# A minibinder against the PilQ secretin

The starting design is an 88-residue minibinder that lays its first strand along a strand of PilQ, the type 4 pilus secretin of Gammaproteobacteria. All structures and outcomes here come from computational prediction and evaluation of the interface, not from measurement.

Target sequence: MKQWIAALLLMLIPGVQAAKPQKVTLMVDDVPVAQVLQALDEQEKLNLVVSPDVSGTVSLHLTDVPWKQALQTVVKSAGLITRQEGNILSVHSIA

Starting design: SSNIPDLKFEEENGLKIVGASLIENEDRSPPQPLLIIIEPKGGKKEAKKFVKRYLKKNGFKILEEIEVKEREDKDVIFFLARAIIKEQ

Co-folded model of the target and the binder:
Amino acid sequence: MKQWIAALLLMLIPGVQAAKPQKVTLMVDDVPVAQVLQALDEQEKLNLVVSPDVSGTVSLHLTDVPWKQALQTVVKSAGLITRQEGNILSVHSIA
Amino acid sequence: SSNIPDLKFEEENGLKIVGASLIENEDRSPPQPLLIIIEPKGGKKEAKKFVKRYLKKNGFKILEEIEVKEREDKDVIFFLARAIIKEQ
């Protein structure tokens, strides 16, 4: 089998050529929630905007969870909500 | 597979590890991004030395140091790197 054909077949199989869902292990102890959100943004390069009304701290131990689930867990544990506006994700306190 | 050991957050000379985040792809082909969050009472240089000792102690090998950032309020430093868990 030609090496070029094998490479093309791998590109056509979903899940083999596409990035696998990333897993996150996140452990924080009494860290300001805004800093945790910014830390996740730095790793995933999100277009994340944290509102000035966000306050409080969070303590979480998450092991091997999907990245989006980890974000939502942080948001929910701190009593926050997210809004998607195009490619921008914003985080706010519940008003 | 994600086999981060149960990390014990440590304190040394006013520096404290207060968080860790590892992102891992299932295929393990690329180095995984690693972030450590430190509460510094000193400067970035001492925080970086502390984090490197901490990671080595906990079985990580740093492949590439990406960035060390002080946050705006100066309560924490982010240490971003690509690292792997050393086989045991």

Binder residues V18, A20, L22 and E24 form backbone hydrogen bonds with target D29, M27, T25 and K23. The binder's other strands cover the target helix bearing Q35, A39 and Q43, and its N-terminal loop rests on target T25 and M27. This design is the first baseline. Below, residues are the binder's unless identified as the target's.

## I4Q, F9L, E26K

Predicted affinity is lower with I4Q, F9L and E26K, and the mutant cannot be placed reliably. In the baseline, these loop residues touch the target strand and the loop before it. Shrinking F9 may uncover target M27, V28 and D29, while K26 could be repelled by target K20.

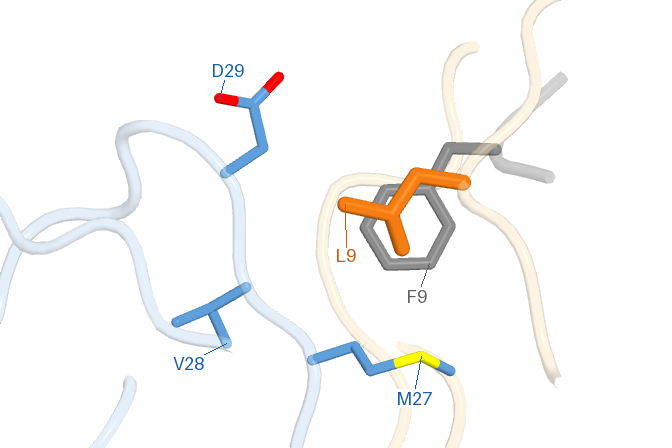
F9L beside target M27, V28 and D29, with the old side chain gray, the new one orange and target residues blue. Throughout, dashed lines are the polar contacts of just the one model drawn; some don't hold up in repeat predictions, and the text doesn't count them.

## S2T, L7M, K16F

These three loop substitutions give much lower predicted affinity, with no dependable pose. L7 originally lies against target M27, while S2 and K16 only graze the target. K16F removes a positive charge near target D29, but such light contacts hardly explain so large a drop.

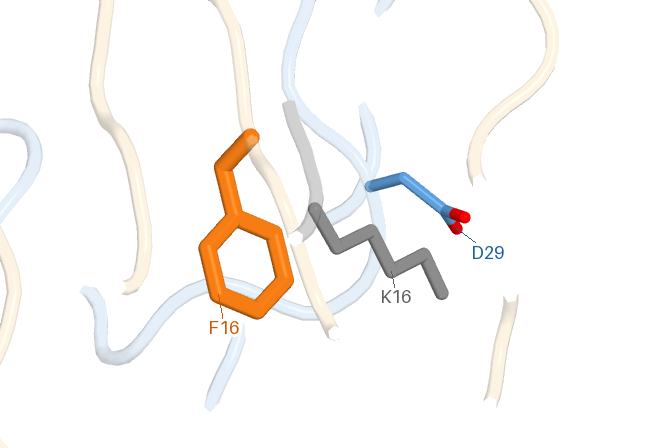
K16F near target D29, with the mutant laid onto the baseline pose.

## P5A, I37F, D73F

With P5A, I37F and D73F, predicted affinity is much higher. On strand 2, I37 only brushes target V28 and A39, whereas F37 settles against both, plus target V31 and V36. On strand 4, F73 reaches target Q35, where D73 had no lasting contact. Loop residue A5 makes only faint contact. Added nonpolar burial probably accounts for the gain, though no substitution is tested alone. This mutant becomes the baseline.

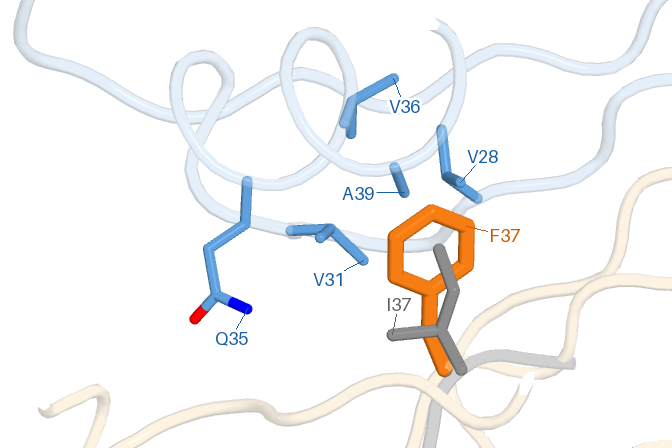
I37F among target V28, V31, Q35, V36 and A39.

## A5W, A20S, F37Y

Combining A5W, A20S and F37Y lowers predicted affinity. W5 adds contact with target T25 and T63, and S20 keeps the backbone pairing with target M27. Y37, however, loses target V31. Its hydroxyl may be a poor match for this valine-lined patch.

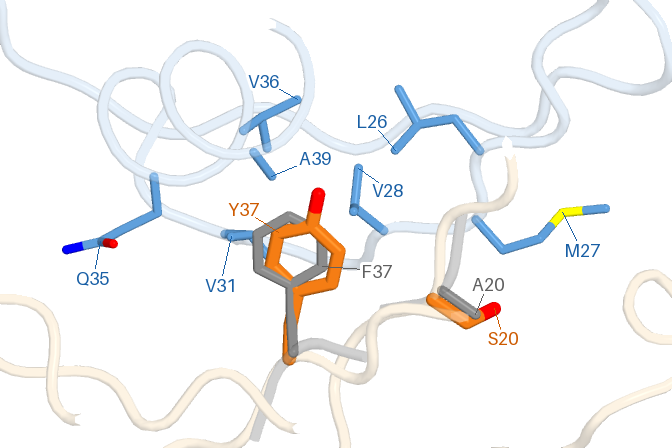
F37Y and A20S with target L26, M27, V28, V31, Q35, V36 and A39.

## V18R, E26A, V76R

Predicted affinity falls sharply with V18R, E26A and V76R. R18 forms salt bridges with target D29 and D30, and R76, on strand 5, also pairs with target D30. The valines' contacts with target V31 and P32 disappear, while position 26 stays peripheral. Exposed charge pairs seem a poor trade for nonpolar contact here.

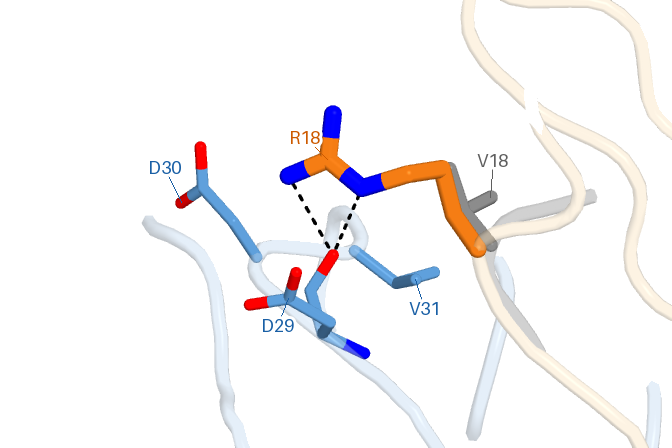
V18R beside target D29, D30 and V31.

## A20P, L35I, F73Y

The mutant carrying A20P, L35I and F73Y has far lower predicted affinity and no trustworthy placement. Proline lacks the backbone NH used in strand pairing, so it probably disrupts the link to target M27. The other substitutions alter side chains that face the target helix, and their share is unknown.

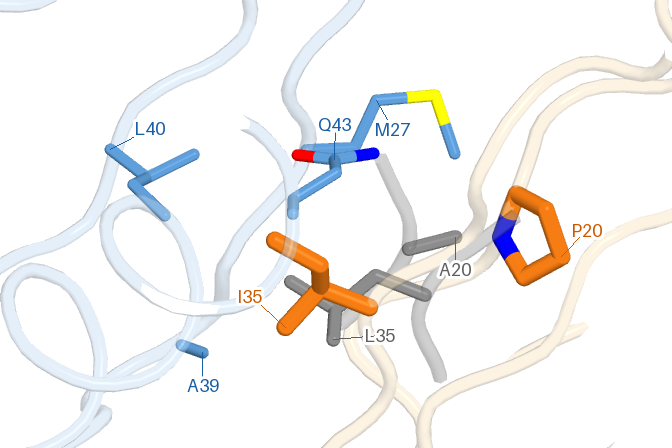
L35I and A20P laid onto the baseline pose, near target M27, A39, L40 and Q43.

## I4Y, F73H, V76Y

I4Y, F73H and V76Y together reduce predicted affinity greatly. Y4 only skims target T25, which I4 rested against. The more polar H73 still meets target Q35 and adds target A34. Y76 stays on target P32 but loses the backbone hydrogen bond to target Q35. Bulkier residues at 4 and 76 may fit less closely.

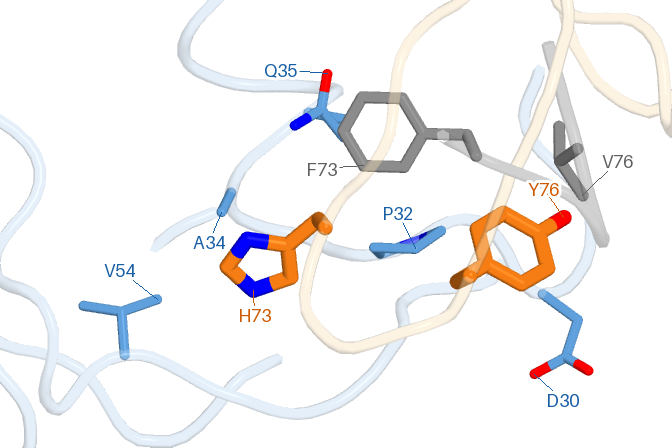
V76Y and F73H near target D30, P32, A34, Q35 and V54, with the old binder laid onto the new pose.

## G19P, S21D, V76I

Predicted affinity is far lower for G19P, S21D and V76I, and the binding mode is uncertain. S21 had hydrogen-bonded to target T25 and Q43 while touching target L26. Aspartate probably buries a charge there, and proline may distort the pairing strand. V76I is a milder change at target P32.

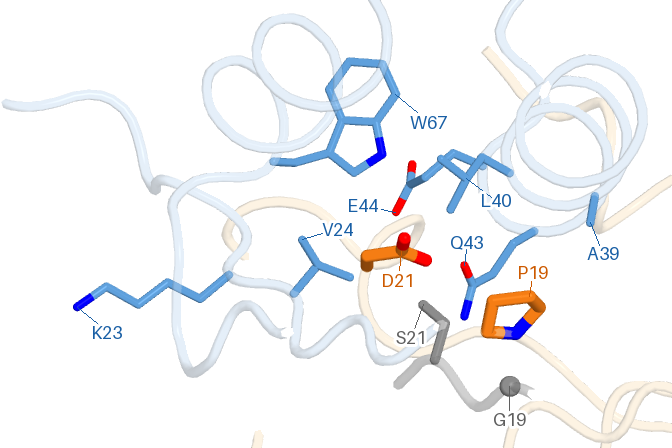
S21D and G19P laid onto the baseline pose, with target K23, V24, A39, L40, Q43, E44 and W67.

## A20L, S21L, G43S

A20L, S21L and G43S raise predicted affinity. L20 keeps its backbone pairing with target M27 and adds side-chain contact with it. L21 gives up the serine's hydrogen bonds and nestles against target L26, A39 and L40, suggesting that this groove between strand and helix prefers a hydrophobic residue. Loop position 43 stays clear of the target. All three substitutions enter the baseline.

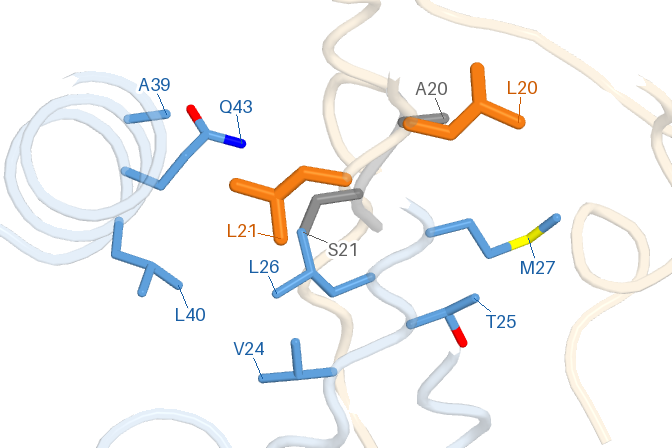
S21L and A20L with target V24, T25, L26, M27, A39, L40 and Q43.

## V18T, I23K, L35I

Predicted affinity is essentially unchanged by V18T, I23K and L35I. T18 keeps its backbone pairing but loses target V31. K23 retains target Q22 and Q43 while releasing target V24, E44 and W67, and I35 still covers target A39 and Q43. New contacts from L21 to target V24 and Q43 may compensate. The baseline stays as it is.

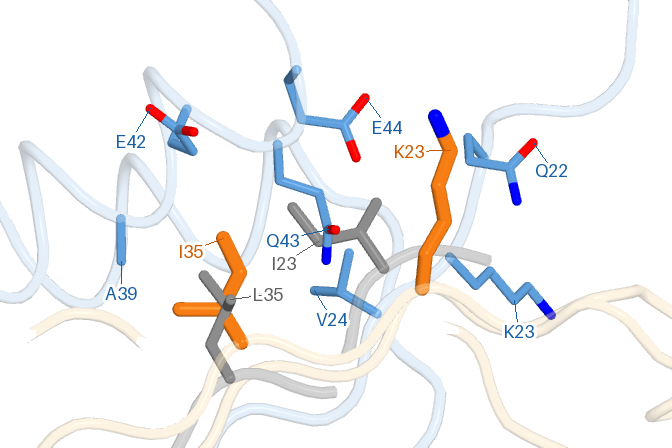
I23K and L35I with target Q22, K23, V24, A39, E42, Q43 and E44.

## L22A, I23K, L35I

With L22A in place of V18T alongside I23K and L35I, predicted affinity again matches the baseline's closely. A22 preserves the backbone pairing with target T25, so the leucine side chain appears dispensable. K23 keeps only target Q43 and I35 loosens, while L21 again extends its contacts. These substitutions are not carried forward.

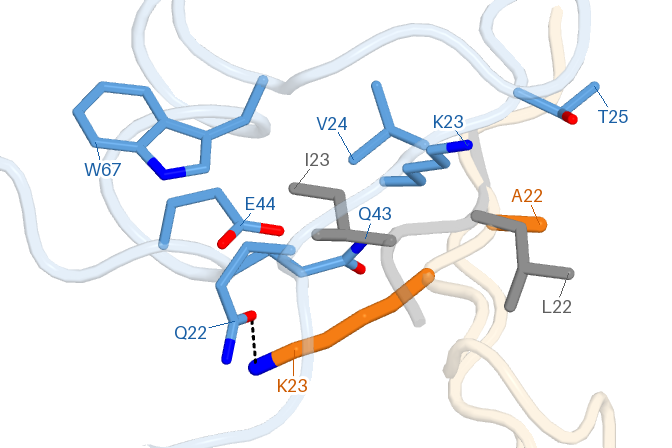
I23K and L22A with target Q22, K23, V24, T25, Q43, E44 and W67.

## I23T, E26D, F73Q

A large drop in predicted affinity follows I23T, E26D and F73Q, and the binder shifts. T23 hydrogen-bonds to target Q43 but covers less than isoleucine, and D26 loses the backbone pairing with target P21. Q73 leaves the site that the baseline's ring now fills at target A34, Q38 and V50. Since lysine at 23 also sheds contacts with little net effect, the lost ring or pairing may matter more.

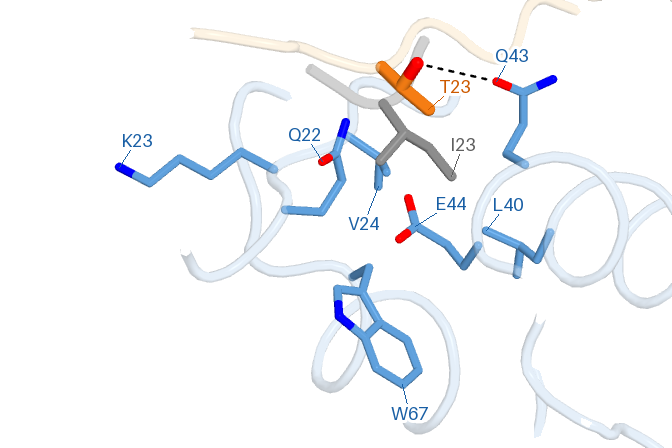
I23T with target Q22, K23, V24, L40, Q43, E44 and W67.

## S2E, L22S, E24D

For S2E, L22S and E24D, predicted affinity is lower. Both strand positions keep their backbone pairing, and position 24 remains a negative charge near target D64. E2 brings another toward that aspartate and loses the backbone hydrogen bond S2 made to it. Repulsion is a plausible cause.

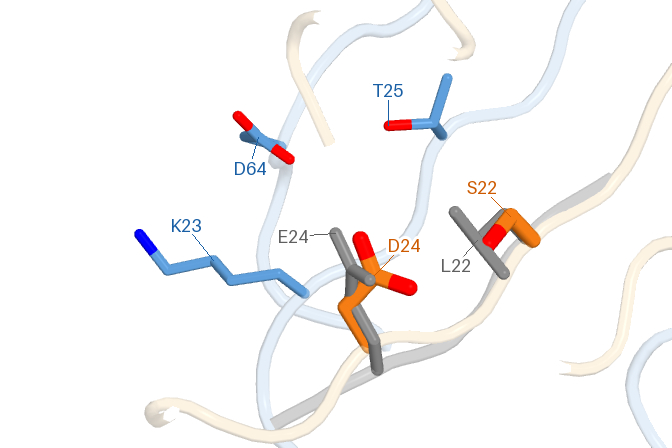
E24D and L22S near target K23, T25 and D64.

## L35P, F37W, R71V

Introducing L35P, F37W and R71V makes predicted affinity much lower and moves the pose. W37 keeps the phenylalanine's partners and adds target V28. P35, however, withdraws from target A39 and Q43 and probably distorts strand 2, while V71 on strand 4 forfeits the salt bridge with target E42.

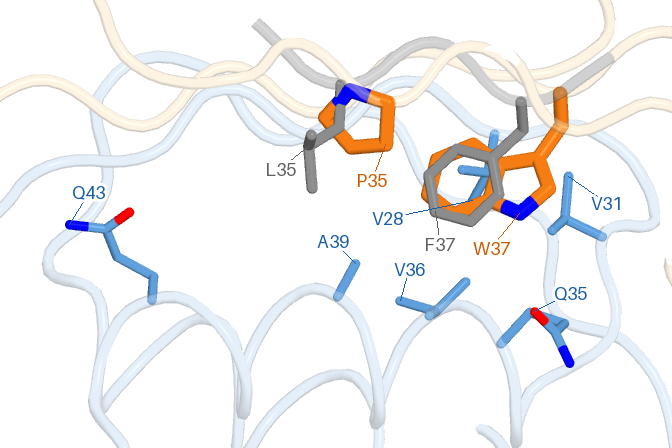
F37W and L35P with target V28, V31, Q35, V36, A39 and Q43.

## L20K, L21K, E24Q

Predicted affinity is much lower with L20K, L21K and E24Q, and no convincing pose emerges. The leucines had covered target M27 and the groove at target L26, A39 and L40, where burying a lysine is likely to be costly. Any relief from removing the charge near target D64 is not enough.

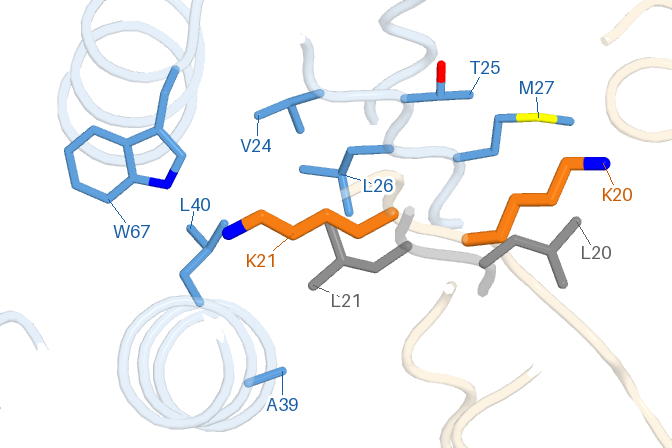
L21K and L20K laid onto the baseline pose, with target V24, T25, L26, M27, A39, L40 and W67.

## I4S, V18Y, F73Y

The I4S, V18Y, F73Y mutant shows a steep fall in predicted affinity. The small S4 has little hold on target T25. Y18 gains a hydrogen bond to target Q35 but loses its backbone pairing with target D29. Y73 retains only target A34, losing target Q38 and V50. The tyrosines may be too large for these sites.

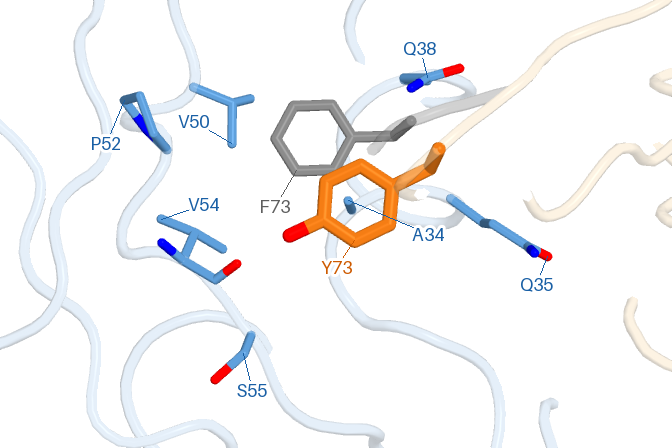
F73Y near target A34, Q35, Q38, V50, P52, V54 and S55.

## V18I, F37N, E72Q

V18I, F37N and E72Q leave predicted affinity far lower. N37 has no persistent target contact, vacating the patch that phenylalanine filled, which is probably a major cost. I18 loses both target V31 and the pairing with target D29. Position 72 stays at the margin, near target Q38.

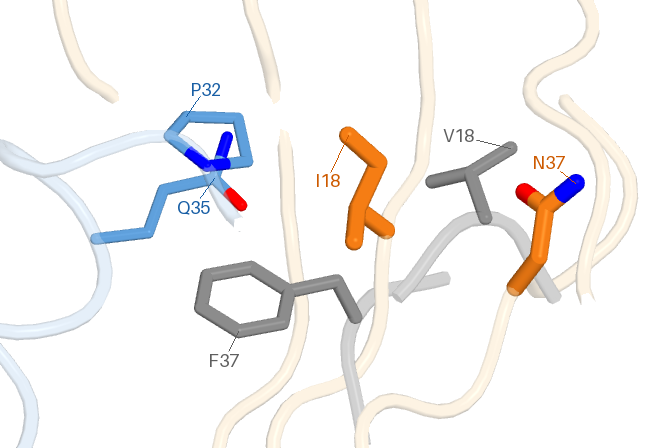
V18I and F37N near target P32 and Q35, with the old binder laid onto the new pose.

## L22F, I23A, F78M

Predicted affinity drops far below the baseline's with L22F, I23A and F78M. F22 still pairs with target T25, A23 keeps only target Q43, and M78 on strand 5 trades target P32 and Q35 for target A39. Lysine at 23 sheds the same contacts in a neutral mutant, so the lost ring at 78 or the added bulk at 22 may be responsible.

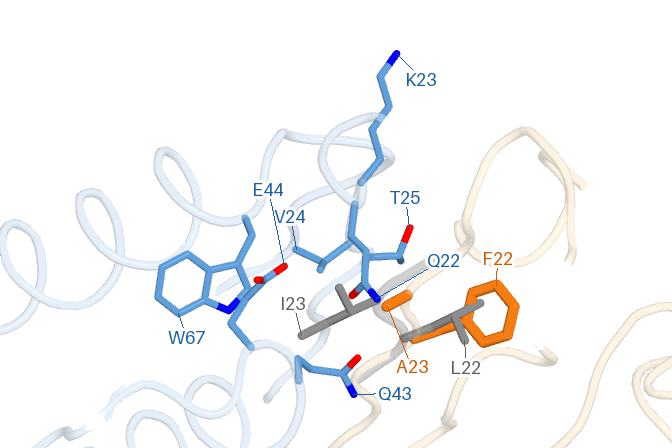
I23A and L22F with target Q22, K23, V24, T25, Q43, E44 and W67.

## The best design

The best design carries P5A, A20L, S21L, I37F, G43S and D73F. Its predicted affinity is much higher than the starting design's, and its interface is modelled with confidence.

Final sequence: SSNIADLKFEEENGLKIVGLLLIENEDRSPPQPLLIFIEPKGSKKEAKKFVKRYLKKNGFKILEEIEVKEREFKDVIFFLARAIIKEQ

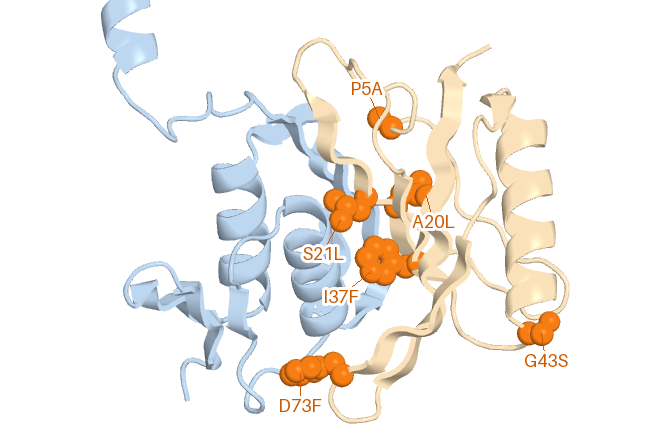
The final complex, with the target pale blue, the binder pale orange and side chains that differ from the start as orange spheres.

## What the predictions favor

The predictions favor an unbroken strand pairing from binder positions 18 to 26, backed by nonpolar side chains. Leucine at 20 covers target M27, leucine at 21 fills the groove at target L26, A39 and L40, and phenylalanine at 37 sits on target V31, V36 and A39. Phenylalanine at 73 extends the interface to target A34, Q38 and V50. The best design also keeps I4 on target T25, F9 over target M27 to D29, V76 and F78 on target P32, and R71 paired with target E42. Because substitutions come in groups, these individual roles are inferences.

There is some latitude: threonine at 18, alanine at 22, lysine at 23 and isoleucine at 35 all appear in mutants with little predicted change. The predictions argue against proline in the contacting strands, charge at 21, large side chains at 18 or 76, polar replacements for the phenylalanines at 37 and 73, and further negative charge near target D64. Salt bridges gained at the expense of nonpolar contact are not favored here.